# Mutating a minibinder against a Crenobacter nucleoside deaminase

The target is a nucleoside deaminase from Crenobacter, or possibly one domain of it. Its binding site spans two helices, a strand and nearby loops, mixing exposed leucines with charged side chains.

Target sequence: MHTLTEADDFDRAMLSRAVLEAEQARLAGDRPFGALIAEQGGRLLVLGRNREASNADPTAHAEVDALRKLGPRAPAGAAGLTLYASGEPCPQCAAAIFYSGIRRVVYAVGADTMRACEEEGAPVLKMGCREVFATGSHPVCVVGPVEVELGREVLRRHFGR

Starting 80-residue minibinder: MKTAKEQWPRIARKFDRLDAKLADDDDDDDIDDAIDDLIDTIIDSYDNFDFDPNDEDDKFLKLQLLTSLRIARAYAAARR

In silico complex, binder last:
Amino acid sequence: MHTLTEADDFDRAMLSRAVLEAEQARLAGDRPFGALIAEQGGRLLVLGRNREASNADPTAHAEVDALRKLGPRAPAGAAGLTLYASGEPCPQCAAAIFYSGIRRVVYAVGADTMRACEEEGAPVLKMGCREVFATGSHPVCVVGPVEVELGREVLRRHFGR
Amino acid sequence: MKTAKEQWPRIARKFDRLDAKLADDDDDDDIDDAIDDLIDTIIDSYDNFDFDPNDEDDKFLKLQLLTSLRIARAYAAARR
């Protein structure tokens, strides 16, 4: 069993599931990002994916989508949950994760790799999710980037790079 | 023979159904049956699809199916 600061086989499976959800976002015409929330070493609770185009909502990132669905499915608080993201959370999503009470985040593709794939001129905040969490009143453990199959391939298929 | 673009949506729908059952904490037998059905469908698709090694969509489908199999087996393992 790996420590909470390293990805284990369950974490890799959950990241891979989030990447498959990123592909669903791509097929729907949204930006190719997926997320999910699960109990540590246990049950998947919710899936999320980018819905910015589908919902005409510039805030509808995969992590936010998952967090909004979590509500009634959350056990007694969020501290024992892990959020899995196909791409490193942006500062918006990092803040949302922090306020949800989730204490662990695992991501597949890092921000620099994502930016290398994305279109020129797209809005970007260059602050990392770790910088956001470091300002918080409680810690959030971040594991990533974690190499999983398809992690970069979904981005490349969408952006053509 | 179906194209790669036609094969994946079938698997994706079965994933969505299984994930909903997991999230709703459905009956154990129904979840286990859905996992088994997903695994059987993935294996059937992998074994019977004629992958063109030069077609980018076929290569991507092959990776999707292998990835899906690992996920489905991880779901099964987590329930034991």

All structures and outcomes here are computed, not measured. Each mutant is compared with its parent, the best binder so far.

## F15R + D25F + F60L

Does F15R + D25F + F60L make the association less stable? Yes, it is predicted to be less stable.

In the binder's third helix, F60 lies against target E23, L150, E153, V154 and R157, whereas leucine reaches only R157. In its first helix, R15 brings positive charge beside target R17. Either could outweigh the loop's firmer contact between F25 and target R43.

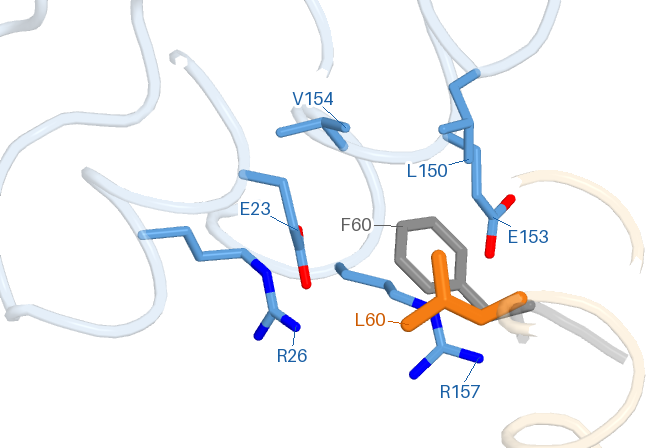
F60L near target L150, V154 and R157, with the old side chain gray, the new one orange and target residues blue. Each close-up shows one of several predicted models, with close polar atoms joined by dashes; the text counts only contacts that most of the models share.

## A12F + D19N + D25H

Had the binder carried A12F + D19N + D25H, would it hold on more firmly? No, the predicted hold is about the same.

Binder N19 gives up the salt bridge to target R17 but touches L44 and L47. Binder F12 settles against target R17, L20 and Q24, and binder H25 hydrogen-bonds to target R43. Gains and losses may cancel.

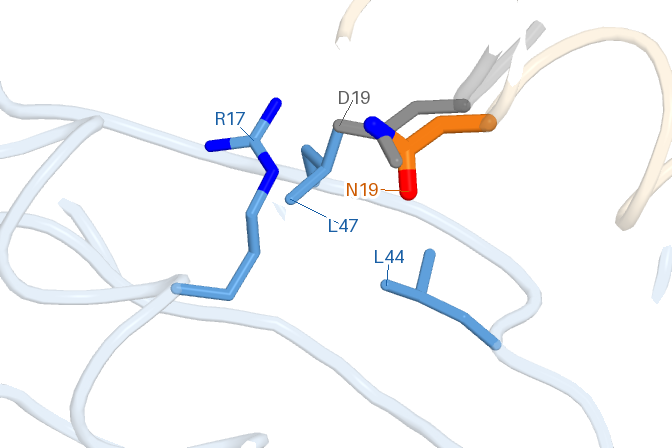
D19N with target R17, L44 and L47.

## W8F + F15Y + F60M

Which binds more tightly, W8F + F15Y + F60M or the parent? The parent, by a wide predicted margin.

Binder F8 loses tryptophan's contact with target L20 and its hydrogen bond to Q24. Binder Y15 only grazes target R17, and M60 no longer reaches target E23 or V154. With all three positions losing contact, none can be singled out.

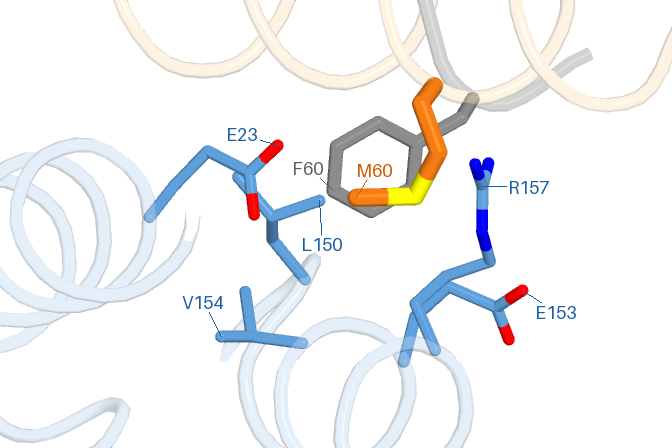
F60M with target E23, L150, E153, V154 and R157.

## W8Y + T67H + I71D

Is a colleague right that W8Y + T67H + I71D binds more poorly than the parent? Yes, far more poorly in the prediction.

The mutant cannot be placed reliably. In the parent, W8 touches target L20, T67 hydrogen-bonds to target E149, and I71 covers target S16, R17 and L20. Burying aspartate there could be costly, though nothing isolates it.

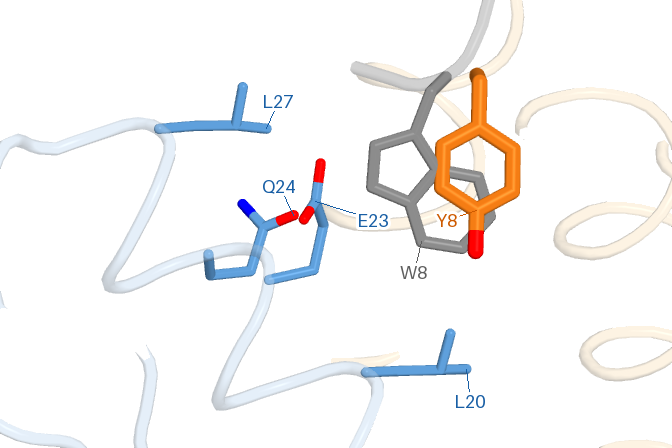
W8Y, laid onto the parent's pose, with target L20, E23, Q24 and L27.

## F60D

Is this binder improved by F60D? It appears not; predicted binding worsens sharply.

The binding position becomes uncertain. Aspartate probably cannot replace the ring's broad cover of target L150 and V154, and it would bring negative charge near target E23 and E153.

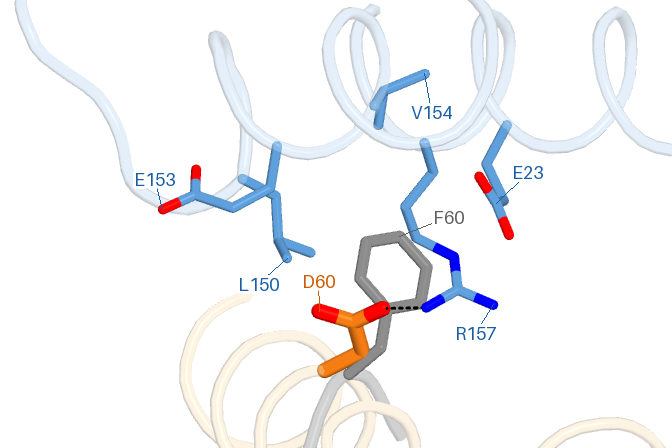
F60D with target E23, L150, E153, V154 and R157.

## D19L

Is binding impaired by D19L? Yes, it is predicted to be severely impaired.

No dependable pose emerges. Leucine removes the salt bridge to target R17, but so did asparagine in a mutant that held its ground. Polarity may matter more here than charge, although that mutant's other changes could have compensated.

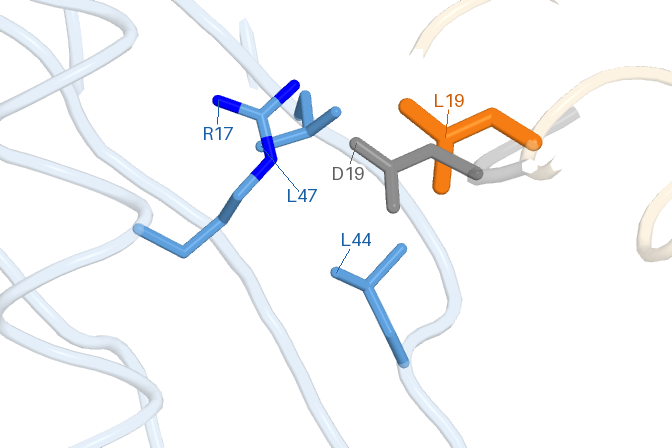
D19L, laid onto the parent's pose, with target R17, L44 and L47.

## D57Q

Does D57Q destabilize the association? Yes, the modelled association is much less stable.

In the binder's third helix, the salt bridge from D57 to target R157 becomes a hydrogen bond from neutral glutamine. This arginine seems to need a charged partner.

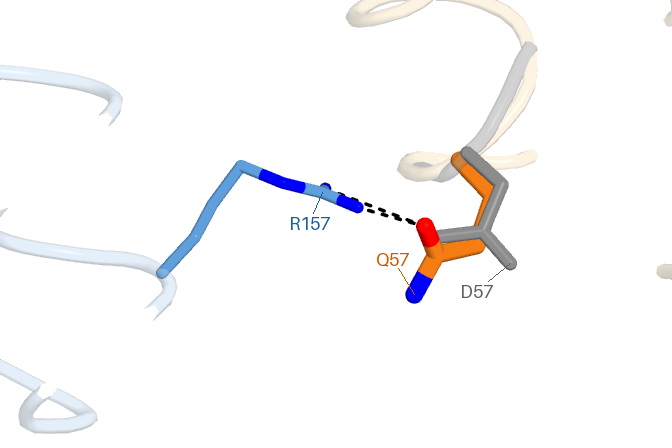
D57Q with target R157.

## T67Q + R70N

Would the binder hold on more firmly with T67Q + R70N? No, it is expected to hold far less firmly.

Binder T67 touches target L150 and hydrogen-bonds to E149. The longer glutamine instead meets target S16 and bonds to the backbone of E149. Binder position 70 has no lasting contact before or after, so these contacts do not explain so large a drop.

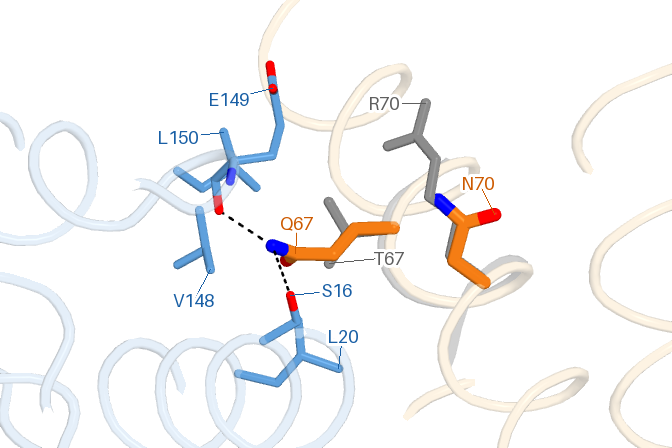
T67Q + R70N with target S16, E149 and L150.

## A23I

Between A23I and the parent, which binds more tightly? A23I is predicted to.

This residue in the binder's first helix keeps its backbone hydrogen bond to target R43. Where alanine touched target R73, isoleucine extends over L44, L45 and V46, probably burying more nonpolar surface along the target's strand. A23I becomes the parent.

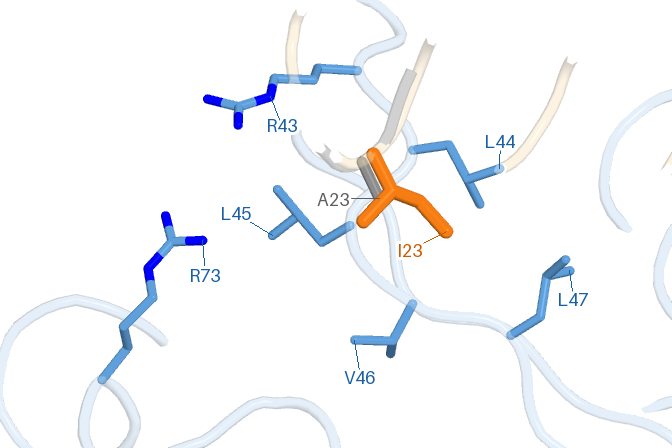
A23I with target R43, L44, L45, V46 and R73.

## Q7H + L22I + I71V

Is it true that Q7H + L22I + I71V binds more poorly than the parent? No, it is predicted to bind more strongly.

Binder position 7 stays off the target, and position 22 still only brushes target R43 and L44. Binder V71 keeps target S16 and R17 but releases L20, while binder T67 loses its hydrogen bond to target E149. The contacts leave the gain unexplained. All three mutations carry forward.

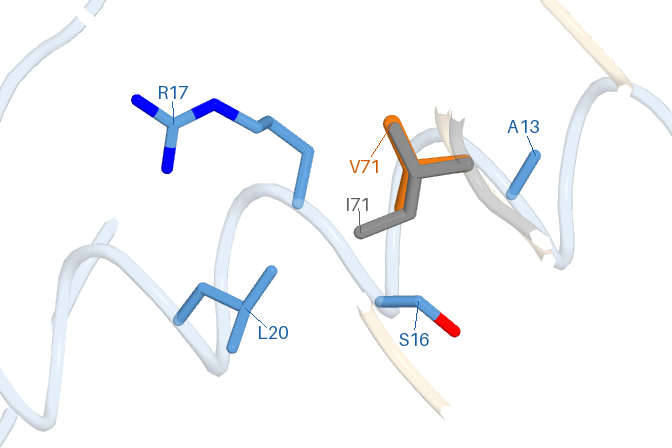
I71V with target A13, S16, R17 and L20.

## A12H + D19R + Y75G

Does A12H + D19R + Y75G improve the binder? It appears not; computed binding is far worse.

Binder H12 gains a hydrogen bond to target Q24, but R19 replaces the salt-bridge partner of target R17 with a like charge. Binder D16 also loses its bridge to that arginine, and G75 has no side chain to cover target M14. Charge reversal is a plausible culprit, but is not tested alone.

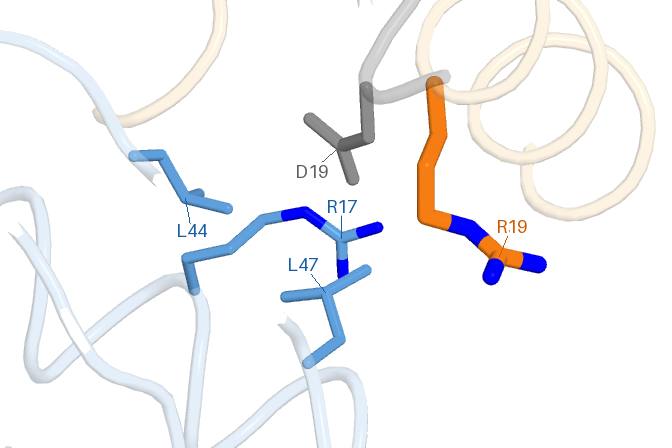
D19R with target R17, L44 and L47.

## W8Y

Does W8Y impair binding? No, predicted binding is preserved.

Tyrosine only skims target L20 and Q24, so tryptophan's contacts there seem dispensable. This points toward T67H or I71D as the earlier problem, although the parent has since changed. W8 stays.

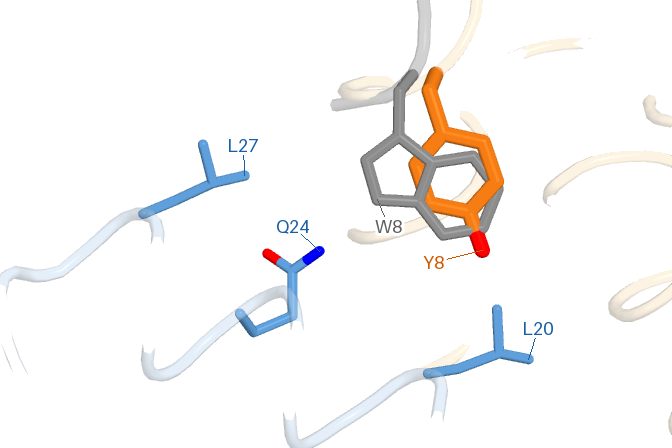
W8Y with target L20, Q24 and L27.

## F15L + T67S

Is the association less stable with F15L + T67S? No, it is predicted to become more stable.

Both side chains shrink. Binder L15 keeps target R17 but leaves L20, while binder S67 keeps target L20 but leaves S16 and L150. Binder Q64 now reaches target L20, so the helices may seat better with less bulk. Both mutations join the parent.

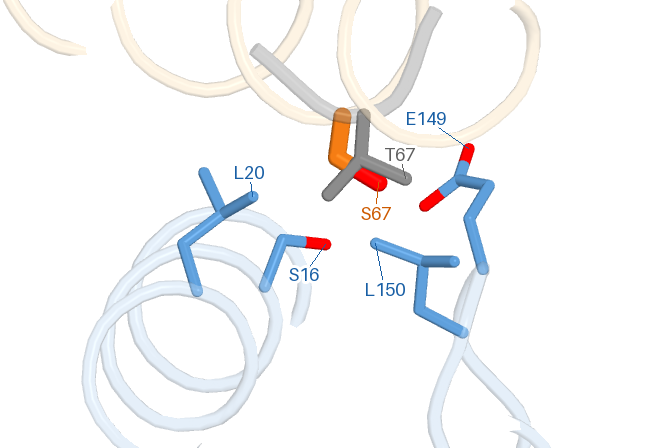
T67S with target S16, L20, E149 and L150.

## A12L + D24N

With A12L + D24N, would the binder grip more firmly? No, about as firmly as before in the model.

Binder L12 adds contact with target Q24, while binder Q64 loses target L20. Binder D24 is already only marginally in contact with target R73, so removing its charge plausibly costs little. The parent stays.

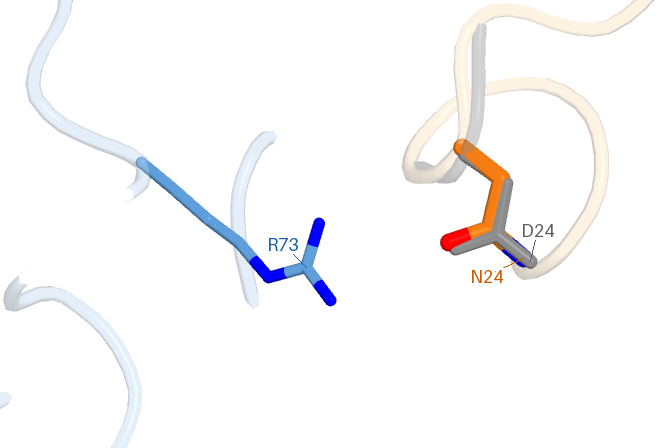
D24N with target R73.

## R70I

Which binds more tightly, R70I or the parent? Neither; their predicted binding looks equivalent.

Binder R70 now touches target R12 and A13 and forms a salt bridge with E149. Isoleucine keeps only A13, suggesting that this bridge contributes little. R70 is retained.

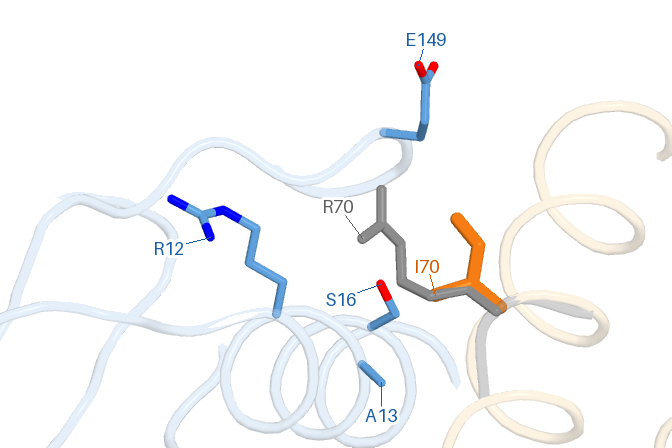
R70I with target R12, A13, S16 and E149.

## What this target wants from a binder

The best design carries Q7H + F15L + L22I + A23I + T67S + I71V. Its interface is modelled with confidence, and its predicted binding is far better than the starting design's.

Final sequence: MKTAKEHWPRIARKLDRLDAKIIDDDDDDDIDDAIDDLIDTIIDSYDNFDFDPNDEDDKFLKLQLLSSLRVARAYAAARR

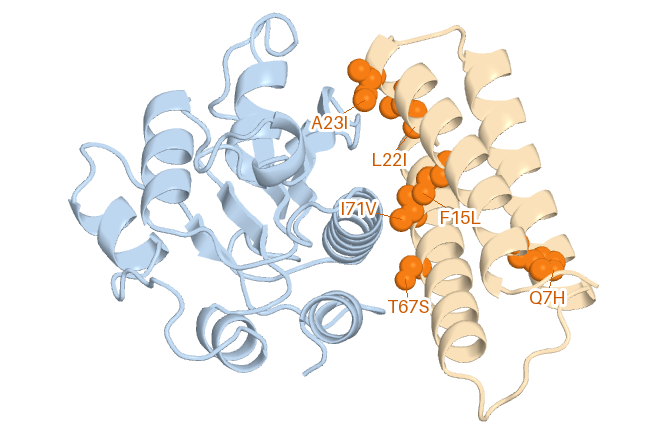
The final complex, with the target pale blue, the binder pale orange and side chains that differ from the start as orange spheres.

The predictions favor a broad aromatic side chain at binder position 60, against target L150 and V154, and an acid at 57 facing target R157. They favor a small polar residue at binder 19, with aspartate retained beside target R17, and a branched hydrophobic one at 23 over target L44 to V46.

Along the target helix bearing S16, R17 and L20, the favored combinations use modest side chains at binder positions 15, 67 and 71, though none is tested alone. Binder positions 8, 12, 24 and 70 tolerate some change.

The predictions argue against losing the ring at binder 60, neutralizing 57, or placing leucine at 19. Less certainly, they disfavor arginine near target R17, bulk at binder 67 and an acid at 71. Extra contacts alone do not ensure better predicted binding.